# A minibinder for a DUF3842 family protein from Sporolactobacillus

A glycine sits at the center of this site on a *Sporolactobacillus* DUF3842 family protein, in a strand flanked by helices. Its backbone is available to pair with a strand of the 75-residue minibinder. All structures and binding effects described here are model predictions, not experimental findings.

Target: MKIAVMDGQGAGLGQTLIKKMRQNLPGDWIIIALGTNTCGTSKMVRSGATIGMSGEKAFCAFCRREAIDCIIAPIGILQPGSIHGEITESMTHAFTQLSCKKYILPVHHPKLLIPCTADIPIKQFIDDIITDLKKVCS

Starting binder: MEFIFAADGILFEVIFDDDDDVLLELPNLSEEIARKVLSFEDKEGKTYKFTDEDGDVFTFEVKKKDDNVILDLIQ

This is the structural model for those sequences.
Amino acid sequence: MKIAVMDGQGAGLGQTLIKKMRQNLPGDWIIIALGTNTCGTSKMVRSGATIGMSGEKAFCAFCRREAIDCIIAPIGILQPGSIHGEITESMTHAFTQLSCKKYILPVHHPKLLIPCTADIPIKQFIDDIITDLKKVCS
Amino acid sequence: MEFIFAADGILFEVIFDDDDDVLLELPNLSEEIARKVLSFEDKEGKTYKFTDEDGDVFTFEVKKKDDNVILDLIQ
Repeated sequence: MKIAVMDGQGAGLGQTLIKKMRQNLPGDWIIIALGTNTCGTSKMVRSGATIGMSGEKAFCAFCRREAIDCIIAPIGILQPGSIHGEITESMTHAFTQLSCKKYILPVHHPKLLIPCTADIPIKQFIDDIITDLKKVCS
Repeated sequence: MEFIFAADGILFEVIFDDDDDVLLELPNLSEEIARKVLSFEDKEGKTYKFTDEDGDVFTFEVKKKDDNVILDLIQ
């Protein structure tokens, strides 16, 4: 299995997700950390990602060139300007062009509101993704 | 572009020009990069050469070698 995890800023969500993936999923699964900056990407690799790639150009090149089984990303990936401006139009386009399964973490977003998710702890969304990945991601 | 991996508890950061082909080949070299760089007590400015399975040569310069290793791709 080859799974990409995208996050922005200091990648706190991505770190938590990757730690849980390593605790609950087969150890030979390849996890690619796709951070918006070096610091967050490095933290995701230290948390258990197999490799990391940092920045807009690396994210877009990865999405364009790599075949992966699924990608997990915060809802801000769907809207340019999100995550304190770190999400560009090119990143949103590359993400939406991926043909693989996409898990969207419905974390707080000022413009992308998903009913019935506001009071659900982030841990629950992560646990649901892990449970679904155990059933086979493909 | 930056490519990041961990080996023996040490974080490696590889910095290179925007090149999609390089980005996709670096994962195949990560174990050899770690093995060579960690085997020597060399200093900043040392270079290492690696050849991929297609015969392409990659040359890295050590920019920093402490708790983290930072490498620049110079070809």

The binder's first strand pairs with the target's G52 and S54. On one side, the binder reaches a target helix carrying T38, T41, S42, V45 and R46. On the other, the binder's helix meets target I51, M53 and a helix bearing K57, A58, A61, R64 and R65. Each mutant is made from the best design so far, the incumbent, and compared with it. Substitutions are always in the binder.

## 1. I4->Y + A6->M + G9->Y

I4->Y + A6->M + G9->Y is evaluated for its effect on binding, and the predicted call is unfavorable. Binder I4 originally rests against target T41, V45 and G52, while A6 and G9 only graze V45 and R46, respectively. The mutant cannot be placed reliably. The larger side chains may crowd this helix, but no single one can be blamed.

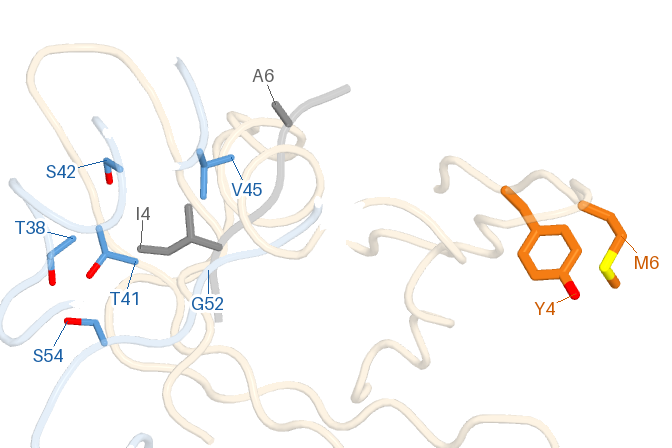
I4->Y and A6->M overlaid on the earlier pose near target T41, V45 and G52, with old side chains gray, new ones orange and target residues blue. Throughout, dashed lines are the polar contacts of just the one model drawn; the description keeps to bonds found in a majority of the models.

## 2. M1->N

Upon M1->N, the complex is predicted to form less readily. The binder's methionine lies against target K57 and A58, and with asparagine the model finds no dependable arrangement. A short polar amide is probably a poor cover for an alanine and the hydrocarbon stem of a lysine.

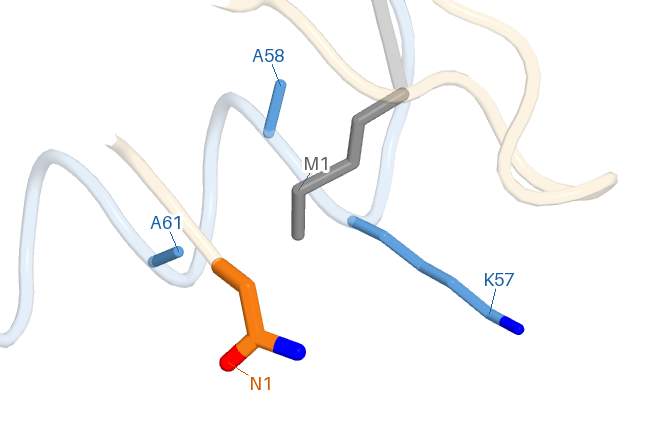
M1->N overlaid on the earlier pose beside target K57, A58 and A61.

## 3. M1->Y

M1->Y makes predicted binding weaker. Tyrosine offers ample nonpolar surface in place of methionine's contact with target K57 and A58, yet the binder's placement is again uncertain. Together with the asparagine result, this suggests that the position suits a chain that is both nonpolar and flexible.

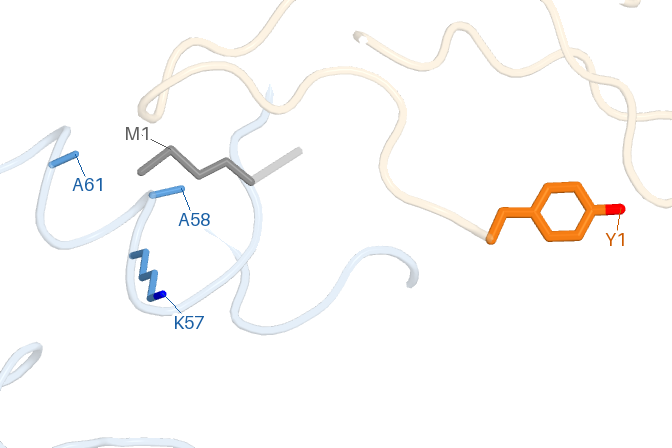
M1->Y overlaid on the earlier pose beside target K57, A58 and A61.

## 4. D20->W + L24->D

For D20->W + L24->D, the predicted call is roughly neutral. In the incumbent, D20 touches target A61 and forms a salt bridge with R64, and L24 meets R65 and E66. The mutant docks differently, with W20 against target R46 and D24 in a salt bridge with it. A similar outcome can thus conceal a different interface. The starting design remains the incumbent.

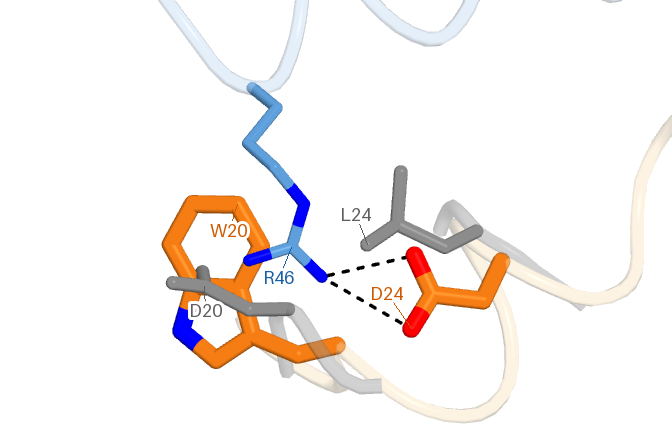
D20->W + L24->D near target R46, with the old binder overlaid on the new pose.

## 5. I4->F

Upon I4->F, the complex is predicted to form far more readily. Phenylalanine keeps isoleucine's contacts with target T41, V45 and G52, including the backbone hydrogen bond, and extends to T38 and S42. Because glycine has no side chain, it plausibly leaves a hollow beside the helix that the ring fills better. The gain comes despite binder M1 losing contact with target A58 and binder E2 losing its hydrogen bond to T38. This mutant becomes the incumbent.

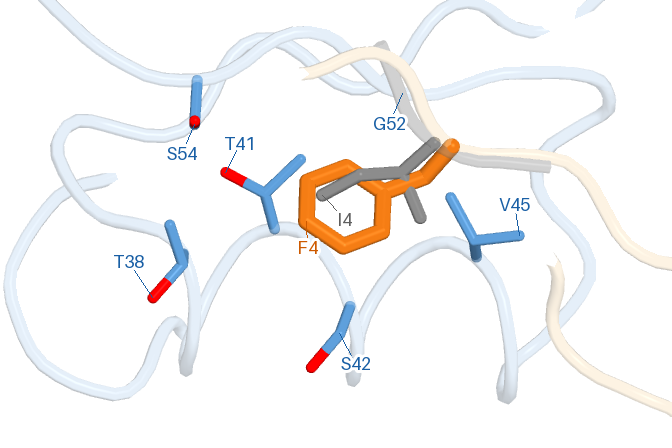
I4->F among target T38, T41, S42, V45 and G52.

## 6. L11->V + D20->E + L23->F

L11->V + D20->E + L23->F makes predicted binding much weaker. V11 retains target V45 and R46 but no longer reaches S42. E20 gives up A61 and bridges to R65 as well as R64, while F23 adds A61 and F62 to leucine's contacts with M53 and A58.

Elsewhere, the binder loses its D21 salt bridge to target R65, its L24 contact with E66 and its P27 contact with I51. The binder's helix may have been displaced, though the combination hides which substitution is responsible.

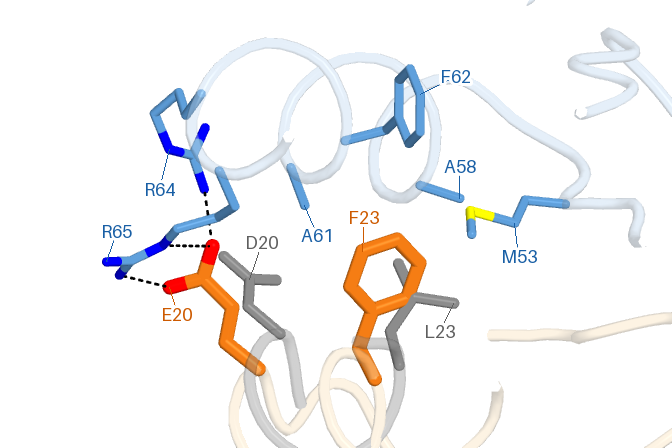
L23->F and D20->E near target M53, A58, A61, F62, R64 and R65.

## 7. D20->E

D20->E is evaluated alone, and the predicted call is favorable. Glutamate preserves the contact with target A61 and the salt bridge to R64, and adds a bridge to R65. Its extra methylene apparently lets the carboxylate serve both arginines. The previous mutant's decline therefore probably involves its other substitutions. E20 joins F4 in the incumbent.

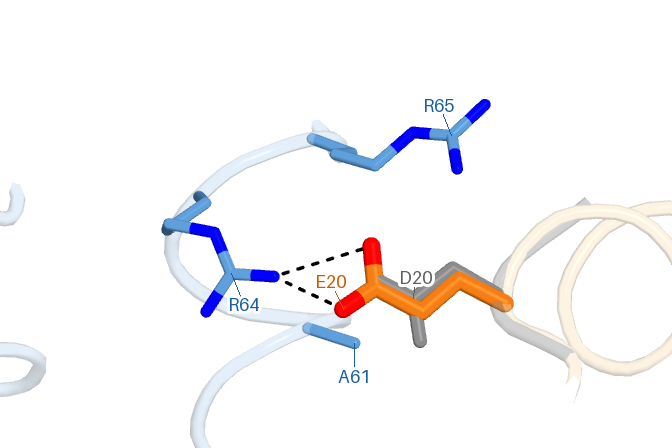
D20->E beside target A61, R64 and R65.

## 8. N68->T

Upon N68->T, the complex is predicted to form much less readily. Threonine, like asparagine, hydrogen-bonds to target R46, and binder D67 gains a salt bridge to that arginine. Binder L11 loses touch with target S42, but these small shifts do not explain so large a decline.

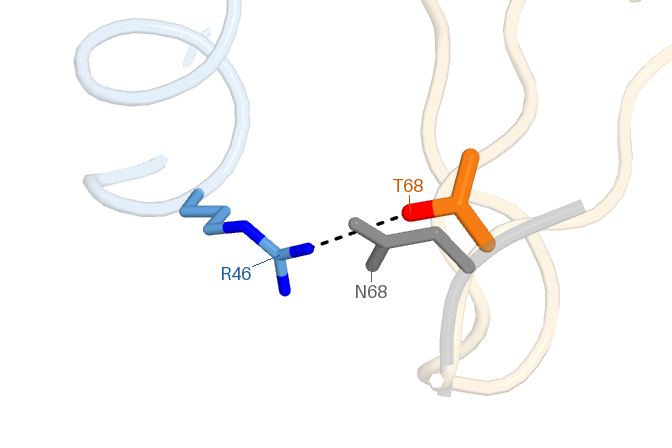
N68->T beside target R46.

## 9. F5->A

F5->A makes predicted binding much weaker. Binder F5 only brushes target V45, T50 and I51, yet its removal leaves no trustworthy model of the complex. The ring may support the binder's own core and hold the pairing strand in position. Sparse contact with the target does not make a residue dispensable.

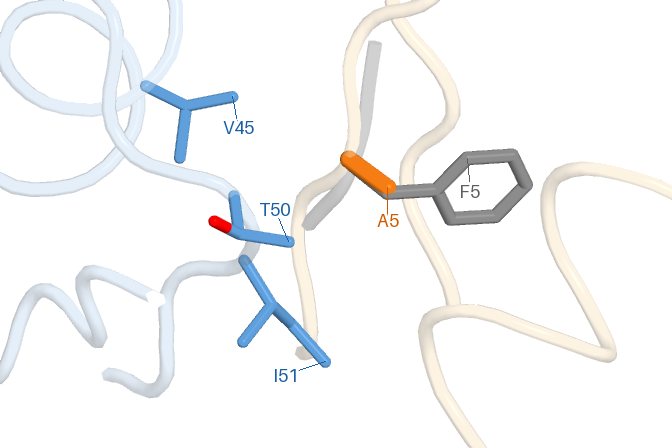
F5->A near target V45, T50 and I51.

## 10. E13->H + S30->I + D66->G

For E13->H + S30->I + D66->G, the predicted call is favorable. None of the original residues contacts the target consistently. H13 now skims target T38, I30 lightly meets I51, and G66 remains out of contact. Binder E2 regains its hydrogen bond to target T38 and loses one to S54.

Isoleucine is a reasonable partner for another isoleucine, but such light contacts explain little, and the credit cannot be divided. All three substitutions enter the incumbent.

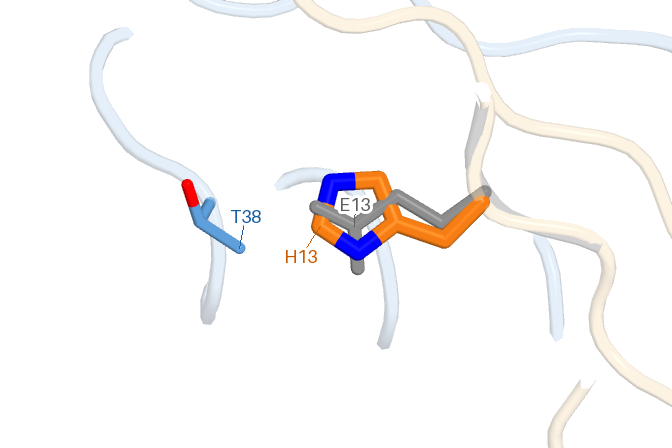
E13->H near target T38.

## 11. F4->R + L24->N

Upon F4->R + L24->N, the complex is predicted to form far less readily, and its geometry becomes uncertain. The mutant removes the ring lying between target G52 and the T38 helix, along with the leucine against R65 and E66. Enclosing a charge beside target V45 is probably costly, although the loss of nonpolar surface at binder position 24 may also contribute.

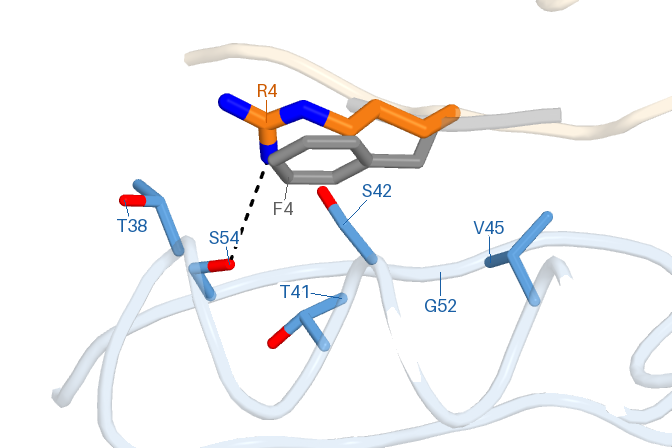
F4->R among target T38, T41, S42, V45 and G52.

## 12. L23->F + F50->A

L23->F + F50->A makes predicted binding much weaker. F23 adds target A61 to leucine's contacts with M53 and A58, and binder I30 settles against I51. However, binder F4 loses its side-chain contact with target G52, L24 parts from E66, and E2 loses its hydrogen bond to T38. Binder position 50 has no lasting target contact in either form, so any effect there probably acts through the binder's fold.

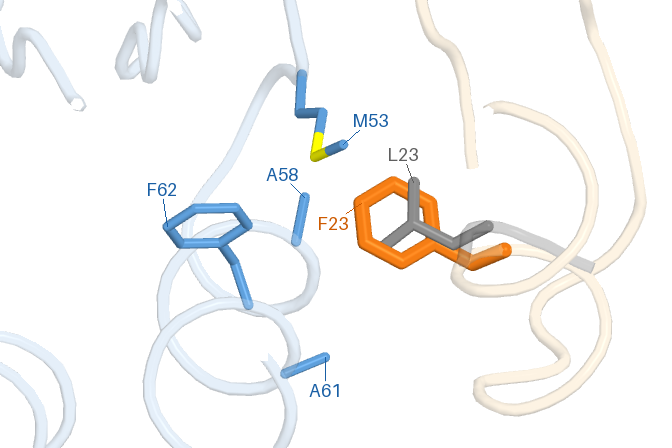
L23->F near target M53, A58, A61 and F62.

## 13. E20->M

For E20->M, the predicted call is strongly unfavorable. Glutamate touches target A61 and pairs with R64 and R65, whereas the methionine mutant has no well-defined placement. Methionine has similar reach but no charge, which suggests that this docking arrangement depends on the salt bridges. The earlier tryptophan is tolerated only with a second substitution and a different pose.

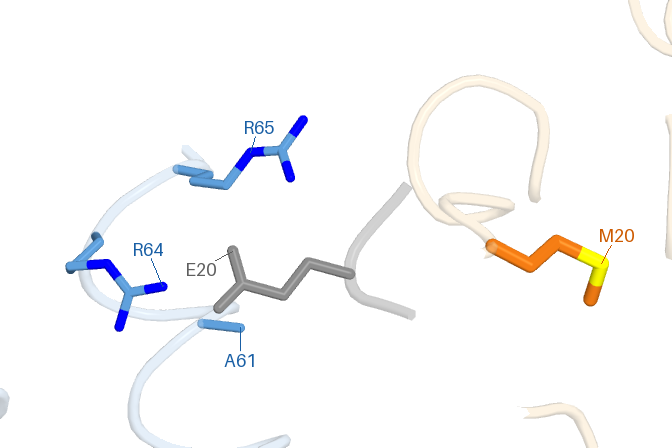
E20->M overlaid on the earlier pose beside target A61, R64 and R65.

## 14. E2->H + L24->F

Upon E2->H + L24->F, the complex is predicted to form more readily. H2 leans against target T38 in place of glutamate's hydrogen bond, and backbone pairing with S54 persists. F24 retains leucine's contacts with target R65 and E66 and extends to A61 and F62. Broader nonpolar coverage of this helix is a plausible cause, but neither substitution is tested alone. Both pass into the incumbent.

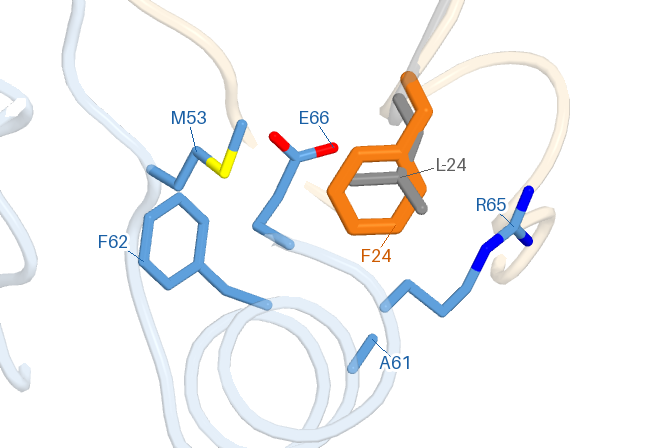
L24->F near target M53, A61, F62, R65 and E66.

## 15. L11->Q + N68->Q

L11->Q + N68->Q makes predicted binding weaker. Q11 hydrogen-bonds to target S42 and R46 but abandons leucine's contact with V45. Q68 only grazes R46, losing asparagine's hydrogen bond, while binder D67 gains a salt bridge there. Binder E20 lies less closely against target R65, and P27 leaves I51. The new polar bonds may not repay the cost of shedding water and uncovering nonpolar surface.

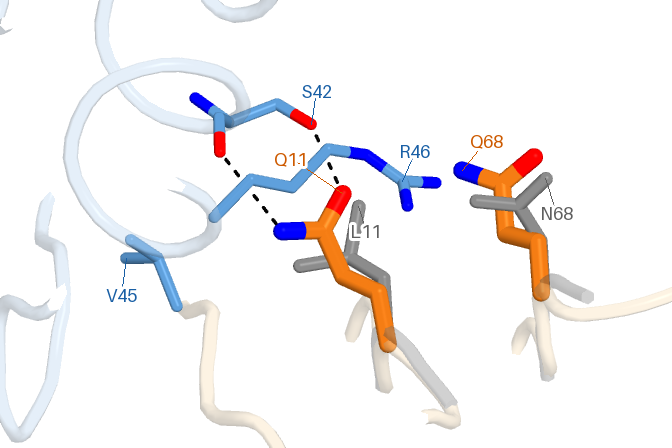
L11->Q + N68->Q near target S42, V45 and R46.

## 16. A6->E + L11->V + P27->V

For A6->E + L11->V + P27->V, the predicted call is strongly unfavorable. E6 brushes target T50 as well as V45, with no salt bridge to offset its charge. V11 keeps R46 but loses S42 and V45. V27 preserves proline's contact with target I51, while binder L23 loses A58. Both mutants containing V11 fare poorly, consistent with a need for leucine's reach, though neither isolates it.

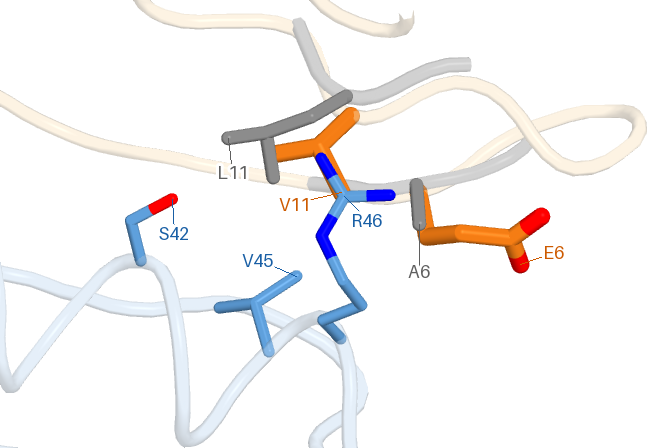
L11->V and A6->E near target S42, V45 and R46.

## 17. L23->F

Upon L23->F alone, the complex is predicted to form less readily. The ring keeps target M53 and A58 and adds A61 and F62. In exchange, binder E20 loses its close fit against A61 and R65, and binder D21 loses its salt bridge to R65. The extra bulk appears to disturb neighboring interactions, a reading that fits both earlier mutants containing F23.

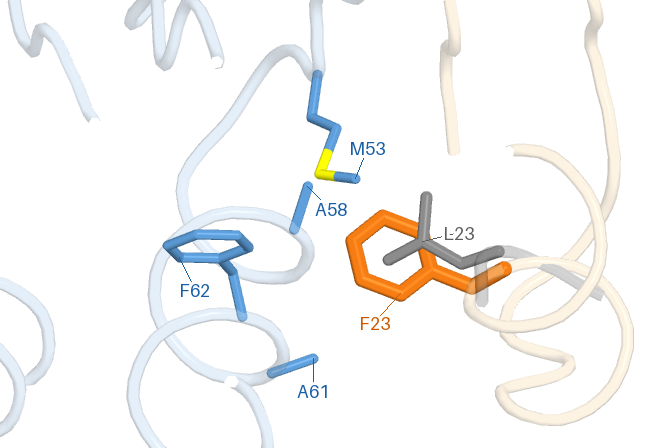
L23->F beside target M53, A58, A61 and F62.

## 18. F5->L + D21->E + N68->T

F5->L + D21->E + N68->T makes predicted binding much weaker. Each replacement keeps its predecessor's partners: L5 skims target V45, T50 and I51, E21 bridges to R65, and T68 hydrogen-bonds to R46. Binder D67 gains a salt bridge to R46, while E20 loosens against R65 and P27 loses I51. These contacts say little about the size of the decline, but N68->T is damaging on its own, as is removing the F5 ring.

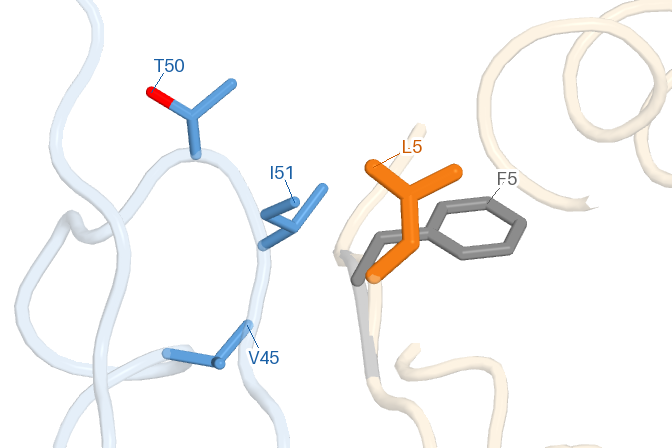
F5->L near target V45, T50 and I51.

## The resulting design

The best design is mutant 14, which carries E2->H + I4->F + E13->H + D20->E + L24->F + S30->I + D66->G. It is predicted to bind far better than the starting design, and its interface is modelled with confidence.

Final binder: MHFFFAADGILFHVIFDDDEDVLFELPNLIEEIARKVLSFEDKEGKTYKFTDEDGDVFTFEVKKKGDNVILDLIQ

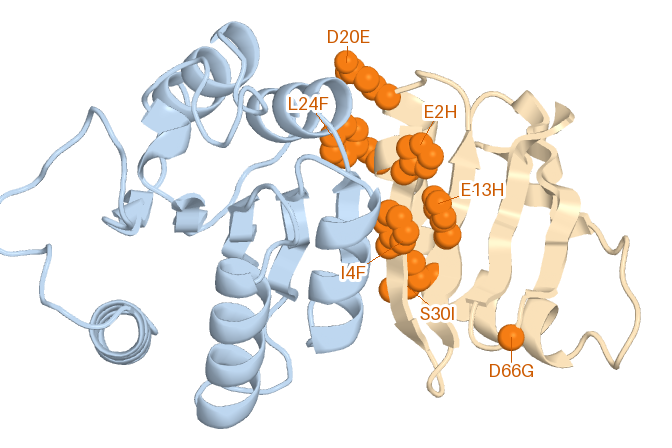
The whole final complex, with the target pale blue, the binder pale orange and side chains that differ from the start shown as orange spheres.

## What the target wants

The predictions favor a binder strand that pairs with target G52 and S54 and places phenylalanine at position 4, against T38, T41, S42 and V45. Along that strand, they favor a flexible methionine at position 1 near target K57 and retention of the F5 ring, while binder F3 covers target I51 and M53. Binder L11 and N68 remain the preferred partners for the R46 end of the target helix.

Across the strand, the predictions favor acids facing the target's basic residues: glutamate at binder position 20 for R64 and R65, supported by D21 at R65 and D18 at K57. Nonpolar size must suit the position. Leucine is favored at 23, against target M53 and A58, whereas phenylalanine at 24 reaches A61 and F62 as part of a favorable pair of substitutions.

The predictions disfavor asparagine or tyrosine at binder position 1, alanine at 5, methionine at 20, phenylalanine at 23 and threonine at 68. Less certainly, because the evidence comes from combinations, they also disfavor tyrosine or arginine at 4 and a shorter or polar side chain at 11.